Mutating a minibinder against a Neorhizobium sigma factor

The target is an RNA polymerase sigma-70 factor (ECF subfamily) from Neorhizobium.

Target sequence: MTLQPDLTDIRRDLVTLLPRLRRFALAYCGQPDVVDELVREACARAVMQAPHFDGATRLESWVFSLIRTVWMEDAKKRALGAAESHANGFAQHQAILGMPAGAAASFLLVAVEEHRYAEAADILAIDVEAVTAQLALARQHFAGLTIDSAERRA

Starting binder: MEDDKEKLAEAIFKAFFLAFLETFNDPYDSENEVDKKEELFRKKIAEIFDKIDKIEDEELRELGREEAEKLLEAMEKVFKKIKKKLKKKLK

Predicted starting complex, target first:
Amino acid sequence: MTLQPDLTDIRRDLVTLLPRLRRFALAYCGQPDVVDELVREACARAVMQAPHFDGATRLESWVFSLIRTVWMEDAKKRALGAAESHANGFAQHQAILGMPAGAAASFLLVAVEEHRYAEAADILAIDVEAVTAQLALARQHFAGLTIDSAERRA
Amino acid sequence: MEDDKEKLAEAIFKAFFLAFLETFNDPYDSENEVDKKEELFRKKIAEIFDKIDKIEDEELRELGREEAEKLLEAMEKVFKKIKKKLKKKLK
Repeated sequence: MTLQPDLTDIRRDLVTLLPRLRRFALAYCGQPDVVDELVREACARAVMQAPHFDGATRLESWVFSLIRTVWMEDAKKRALGAAESHANGFAQHQAILGMPAGAAASFLLVAVEEHRYAEAADILAIDVEAVTAQLALARQHFAGLTIDSAERRA
Repeated sequence: MEDDKEKLAEAIFKAFFLAFLETFNDPYDSENEVDKKEELFRKKIAEIFDKIDKIEDEELRELGREEAEKLLEAMEKVFKKIKKKLKKKLK
């Protein structure tokens, strides 16, 4: 038992979280090629910032938000160095299983990682109404995957 | 009874969703690598079918199999898209 945060403890906790962090990174960005780099950078930041982590939020929630931050910083760099048609960064998110952008991440955070809507909104840096809409889109999407097959019975 | 059917359909989708994220979160540069990931994905999905087969309610069990089979068909289209995208990337 420790009375203060310990960098060894945070590193152990991060290793335990790696599969969940990698799932989120893929759901968020849709690009398997960058998943490990996003997770690695987010974990490096978590270790550096651990003395300032107050524990008011779940560790995994904080690291999810770090993954989002790293991705958004990288998107800005790409937009500044790319043709002007890609300035907004949202075009770089890829759909997962054909879901609209953002829906996979919201579904993962709420339905799988069991975050409240407000917590997911903070992680993704969007409002709660957007999380609600993204969850509805995810559920409509998977219902549509099976409805098309049923309606083609002719 | 409708609540149970909706919960089952969502649970099946969640399992497919997680199986995909867990198998495709590593890079792949060839159709052979994608084929190996598809095989691993199908092993994960086989466990889902085994759980569905153990559902005692016959109507719910049949719904679950139908939903899972339709999702598997949808996933085959996703795998074809991934391989098609790889062919374009290599050119």

Every structure and outcome here is a computed prediction, untested by experiment.

1. What does Ala9→Ile + Phe13→Ala do in the binder's first helix, where Ala9 has no steady partner and Phe13 rests against target Met99, Phe107 and Phe142? Prediction: The variant scores above the start and becomes the running best. Ala13 keeps only target Phe142 and Ile9 finds no steady partner, but binder Phe17 gains target Val112. Removing a ring may let the helix settle better.

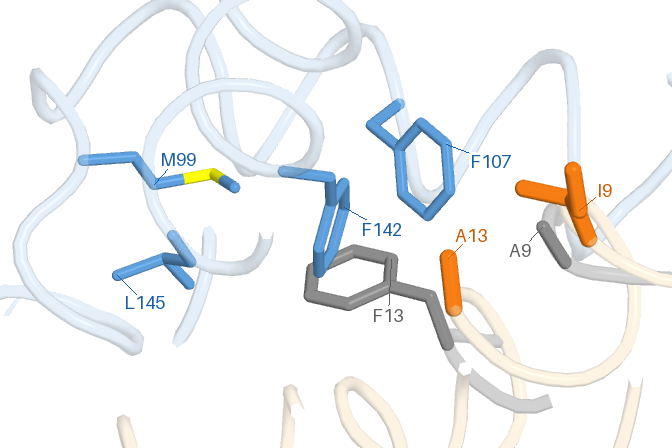
Phe13→Ala + Ala9→Ile near target Phe107 and Phe142, with old side chains gray, new ones orange and target residues blue. Throughout, dashed lines are the polar contacts of just the one model drawn; the text goes by what most predictions agree on, which may be fewer bonds.

2. Binder Phe20 touches target Gln94, Ile96 and Leu97, Pro27 meets target Asp33, and Lys70 lies along target Thr146, Ser149 and Ala150. How does Phe20→Asn + Pro27→Tyr + Lys70→Glu fare? Prediction: It scores far below the running best. Asn20 and Tyr27 add hydrogen bonds, while Glu70 loses target Ala150. The polar gains may not repay removing a ring from a hydrophobic patch.

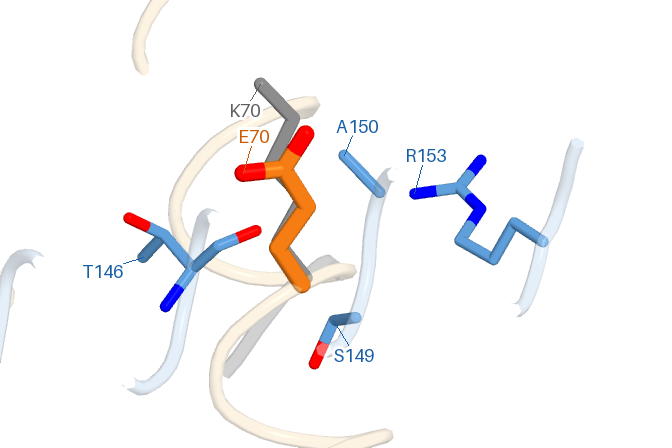
Lys70→Glu beside target Thr146, Ser149 and Ala150.

3. What about Phe20→Trp + Asp26→Trp, enlarging that ring and replacing the binder loop's salt bridge to target Arg22? Prediction: The pair is computed to be strongly unfavorable. Trp20 retains only target Leu97, and Trp26 merely grazes target Pro32. Either excess bulk or the lost charge could be responsible.

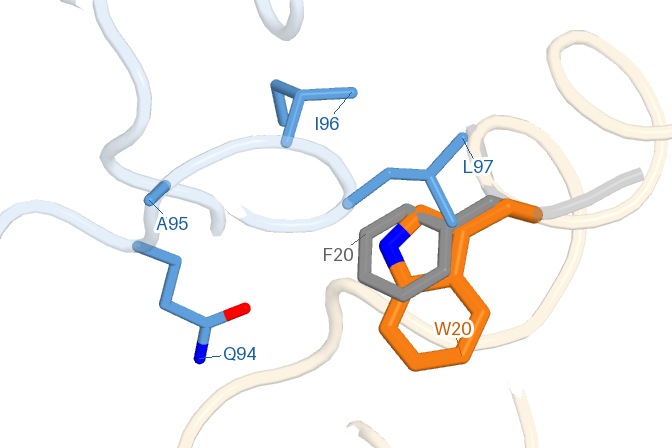
Phe20→Trp beside target Gln94, Ile96 and Leu97.

4. Binder Phe17 sits in a hydrophobic pocket including target Met99, Ala104, Phe107, Leu108 and Phe142, whereas Phe16 has no lasting contact. What follows from Phe16→Val + Phe17→Tyr + Asp26→Trp? Prediction: The variant scores far below the running best. It cannot be placed reliably on the target. Burying a hydroxyl may be costly, though Trp26 also featured in the previous loss.

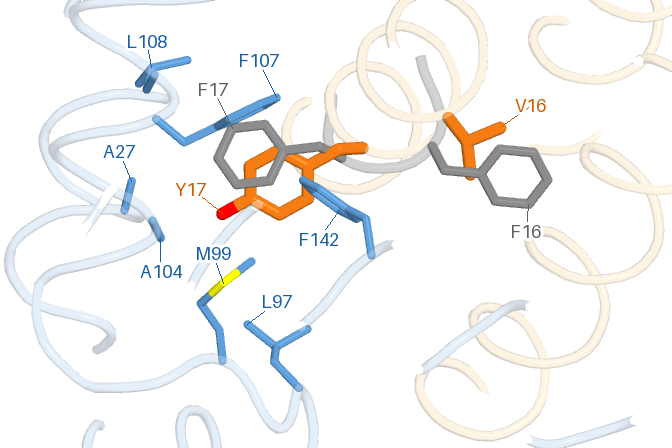
Phe17→Tyr + Phe16→Val with target Met99, Phe107 and Leu108.

5. Suppose the pocket residue stays hydrophobic and the partner of target Arg22 stays acidic: how does Phe17→Ile + Asp26→Glu do? Prediction: This is computed to be highly unfavorable. No dependable binding position emerges, so it is only an inference that branched isoleucine fills the pocket poorly.

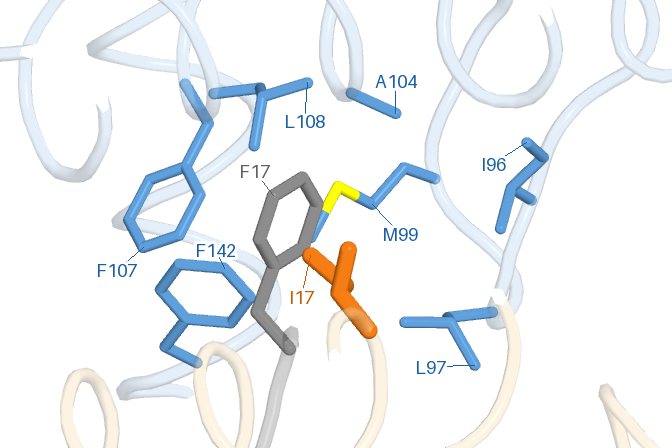
Phe17→Ile with target Met99, Phe107 and Phe142.

6. Binder Lys14 lies against target Phe107, Ala111 and Val112, hydrogen bonding to the Ala111 backbone; Pro27 meets target Asp33, and Glu67 skims target Thr146. What does Lys14→Arg + Pro27→Ala + Glu67→Asn bring? Prediction: The variant is predicted to bind more tightly, and all three mutations carry forward. Each keeps its neighbors, yet that hydrogen bond and binder Asp26's salt bridge disappear. The contacts do not explain the gain.

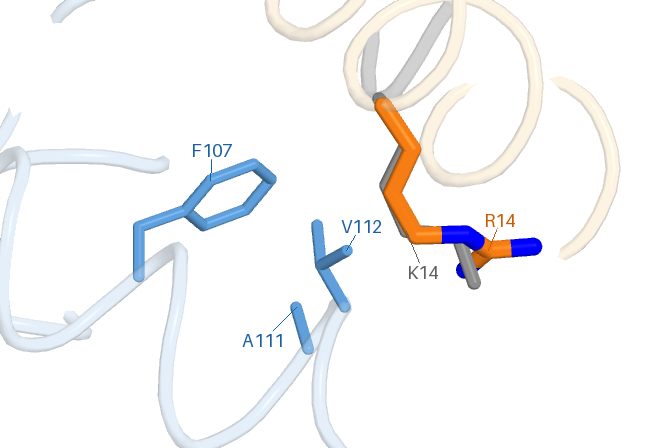
Lys14→Arg beside target Phe107, Ala111 and Val112.

7. Binder Glu10 pairs with target Arg139, Leu18 touches target Arg23 and Val112, and Leu21 meets target Arg23, Leu26, Ala27 and Ile96. What happens with Glu10→Tyr + Leu18→Val + Leu21→His? Prediction: Much weaker binding is expected. Tyr10 cannot form the salt bridge, Val18 loses target Arg23, and His21 loses target Ile96. Both charge pairing and hydrophobic fit probably suffer.

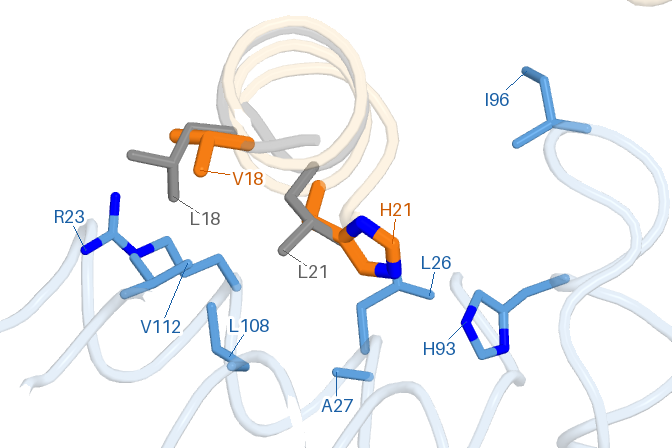
Leu21→His + Leu18→Val near target Arg23, Leu26 and Val112.

8. Binder Arg14 covers target Phe107, Ala111 and Val112, Phe17 fills the pocket, and Met75 touches target Leu97. Where does Arg14→His + Phe17→Met + Met75→Ile land? Prediction: It scores far below the running best. Its placement is uncertain, as with the earlier Phe17 replacements, suggesting that flexible methionine substitutes poorly for the ring.

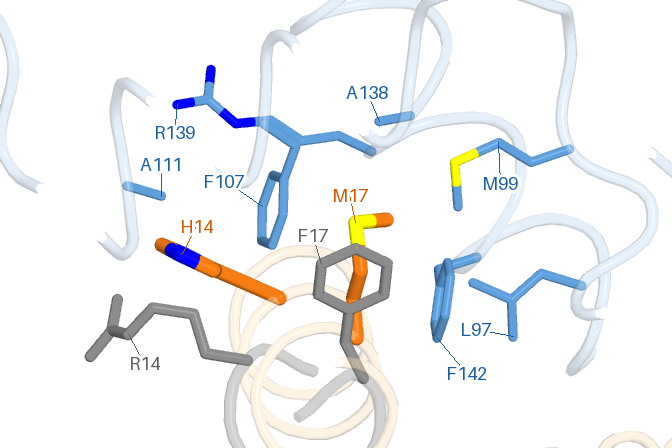
Phe17→Met + Arg14→His with target Met99, Phe107 and Ala111.

9. What of Arg14→Ser + Tyr28→Pro + Lys85→Arg, which changes that arginine, a loop residue on target Pro32 and a lysine just brushing target Gln94? Prediction: The variant is predicted to bind far more weakly. Ser14 reaches only target Phe107, Pro28 has no steady partner, and Arg85 stays peripheral. The shorter side chains probably cover too little surface.

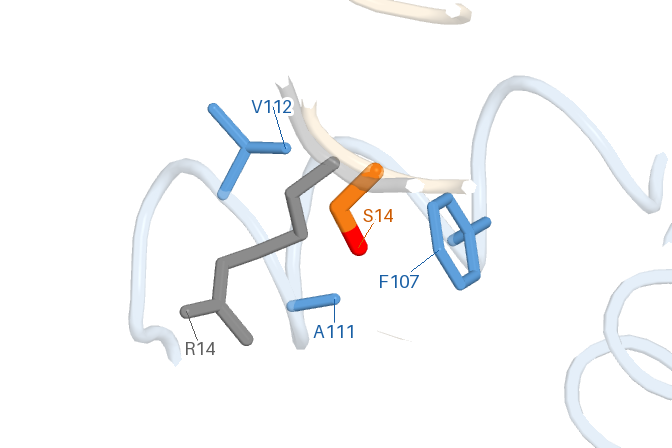
Arg14→Ser beside target Phe107, Ala111 and Val112.

10. With binder Arg14 and Met75 placed as before, and Asp26 now only grazing target Arg22 and Pro32, how does Arg14→Tyr + Asp26→Gly + Met75→Gln compare? Prediction: It is computed to be very unfavorable. The binder shifts, Tyr14 misses target Ala111, and Gln75 leaves target Leu97. A polar amide may suit that leucine less than methionine does.

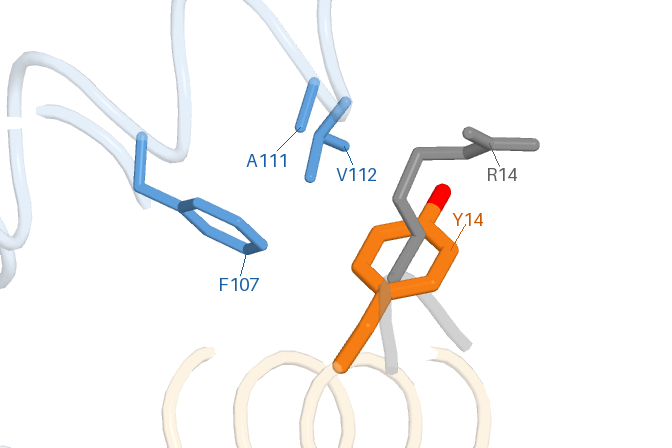
Arg14→Tyr beside target Phe107, Ala111 and Val112.

11. Binder Leu18 touches target Arg23 and Val112, Glu22 forms a salt bridge with that arginine, and Phe24 skims target Leu26 and Pro32. What comes of Leu18→Ile + Glu22→Asp + Phe24→Met? Prediction: The variant scores above the running best and replaces it. Those contacts persist, Asp22 also presses against target Arg23, binder Asn25 gains target Leu26, and binder Asp26 regains its salt bridge. A closer fit around the target's arginines seems likely, though no mutation is tested alone.

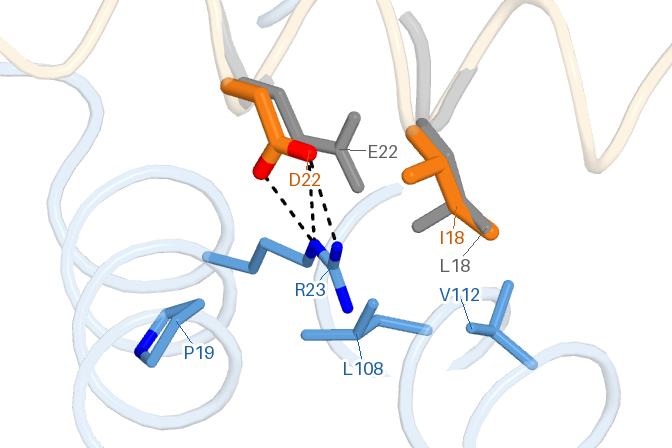
Leu18→Ile + Glu22→Asp near target Arg23 and Val112.

12. How does Phe17→Leu + Leu63→Ile + Asn67→Met fare, given that Phe17 occupies the pocket, Leu63 lacks a steady partner and Asn67 hardly reaches target Thr146? Prediction: Binding is predicted to be weaker. The binder shifts, and Ile63 and Met67 both meet target Thr146, but Leu17 loses target Met99, Ala104 and Phe142. Added contacts at the edge apparently cannot offset a less filled pocket.

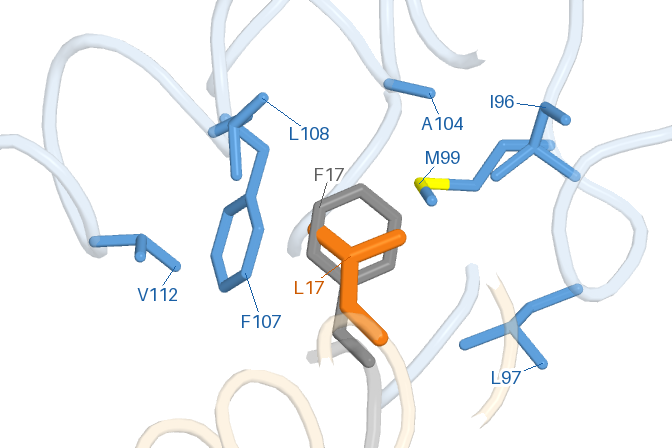
Phe17→Leu with target Met99, Ala104 and Phe107.

13. And Arg14→Lys + Asn67→Met, restoring the original lysine over target Phe107, Ala111 and Val112 while changing the light contact with target Thr146? Prediction: The pair scores far below the running best. Met67 meets target Phe142 and Thr146, but Lys14 keeps only target Phe107. Lysine reached all three partners earlier, so the surrounding mutations, perhaps Met67, probably matter.

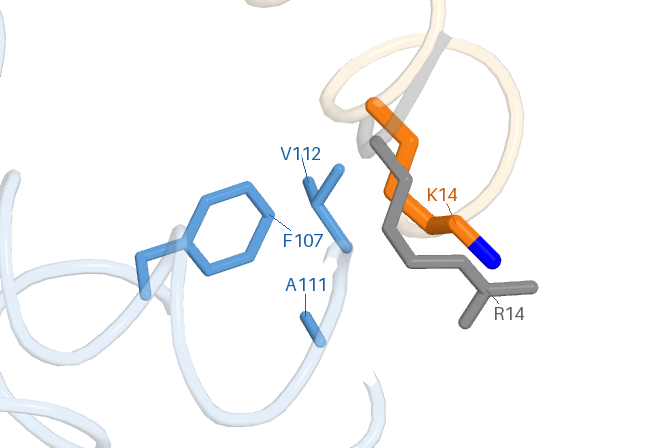
Arg14→Lys beside target Phe107, Ala111 and Val112.

14. Binder Asn25 hydrogen bonds to target Arg22, Met24 brushes target Leu26 and Pro32, and Ala74 rests on target Leu145. What does Met24→Arg + Asn25→Ser + Ala74→Ile do? Prediction: The combination is computed to be unfavorable. Arg24 remains marginal, Ser25 loses the hydrogen bonds, and Ile74 has no stable contact. Serine may be too short, and isoleucine may fit awkwardly.

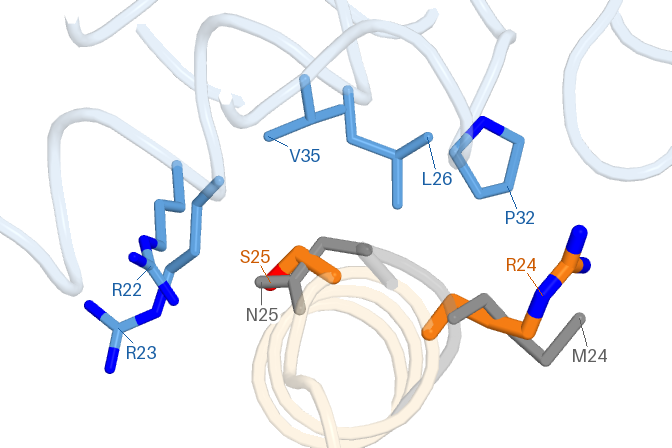
Asn25→Ser + Met24→Arg near target Arg22, Leu26 and Pro32.

15. What if the residues facing target Arg22, Thr146 and Leu145 change through Asn25→Ala + Asn67→Met + Ala74→Ile? Prediction: The variant scores below the running best. The binder moves, Ala25 touches target Arg22 without hydrogen bonding, Met67 meets target Phe142, and Ile74 only grazes target Leu145. The lost bonds may matter, although Ile74 is shared with the previous variant.

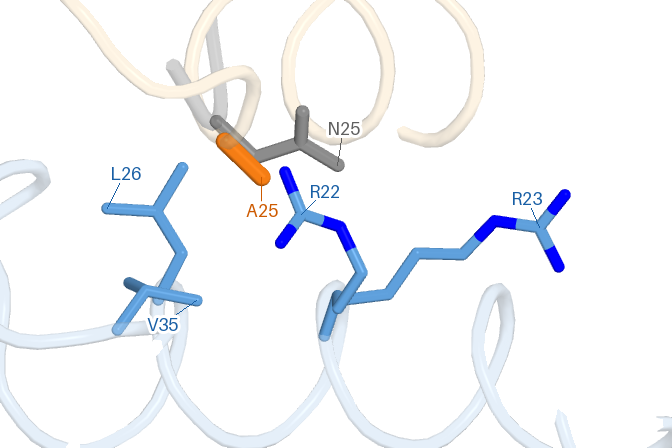
Asn25→Ala near target Arg22 and Leu26.

16. What results from Arg14→Tyr + Asn67→Ser + Ala74→Phe, at the binder's contacts with the target's Phe107 patch, Thr146 and Leu145? Prediction: It is predicted to bind more weakly. Phe74 adds target Leu97, but Tyr14 loses target Val112 and Ser67 has no steady partner. A rigid ring may span the patch less well than arginine.

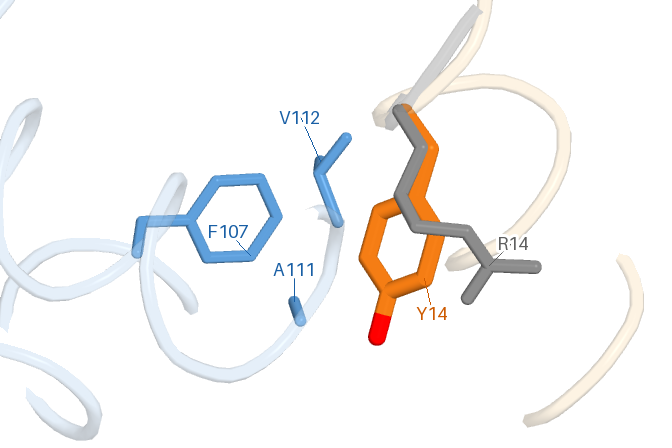
Arg14→Tyr with target Phe107, Ala111 and Val112.

17. Binder Phe20 touches target Leu97, Ala27 meets target Asp33, and Leu63 has no lasting contact. How does Phe20→Ala + Ala27→Gly + Leu63→Arg compare? Prediction: It scores far below the running best. Ala20 still reaches target Leu97 and Arg63 skims target Ala143 and Gly144, but binder Gly27 and Tyr28 lose their contacts. A looser loop and less buried surface are plausible causes.

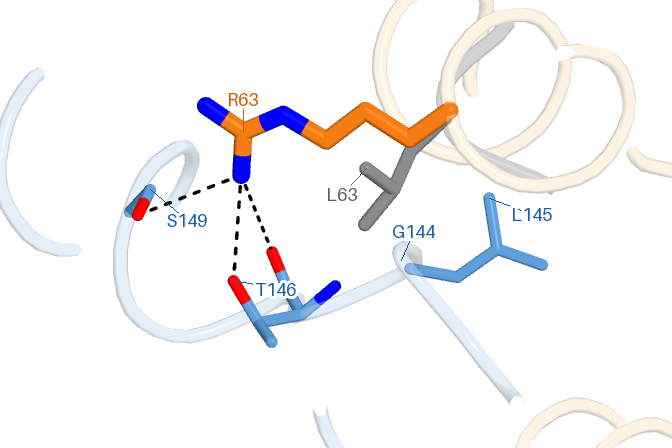
Leu63→Arg near target Gly144 and Thr146, with the old binder overlaid on the new pose.

The overall best is variant 11, which carries the mutations of variants 1, 6 and 11 and scores far above the start, with a confidently predicted interface.

Final binder: MEDDKEKLIEAIARAFFIAFLDTMNDAYDSENEVDKKEELFRKKIAEIFDKIDKIEDEELRELGRENAEKLLEAMEKVFKKIKKKLKKKLK

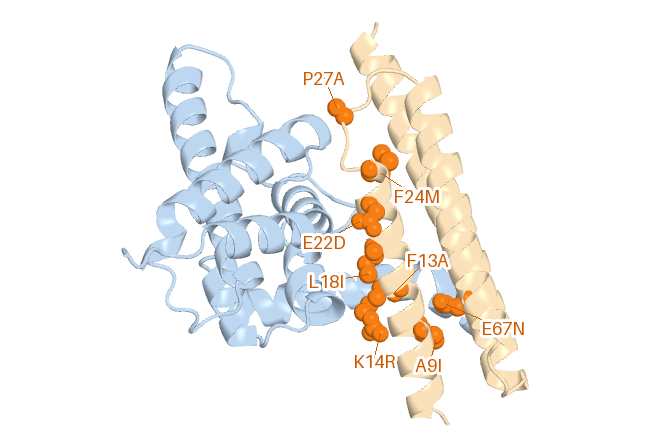
The final complex, with the target pale blue, the binder pale orange and side chains that differ from the start as orange spheres.

So what does this target want from a binder? The predictions favor a first helix that places Phe17 in the target's hydrophobic pocket around Met99, Phe107 and Phe142. Around it they favor a small Ala13, a long Arg14, and hydrophobic Ile18, Phe20 and Leu21. Acidic binder residues at 10, 22 and 26 pair with target Arg139, Arg23 and Arg22 respectively, and binder Asn25 hydrogen bonds to that last arginine. On the binder's third helix, nonpolar Leu71, Ala74 and Met75 cover target Leu145 and Leu97.

The predictions disfavor variants that replace binder Phe17 or Phe20, shorten Asn25, put glycine or tryptophan in the loop, enlarge Ala74 or introduce Met67. Because mutations always come in groups, these preferences are inferences, but together they favor preserving the filled pocket and its polar border over adding contacts at the edge.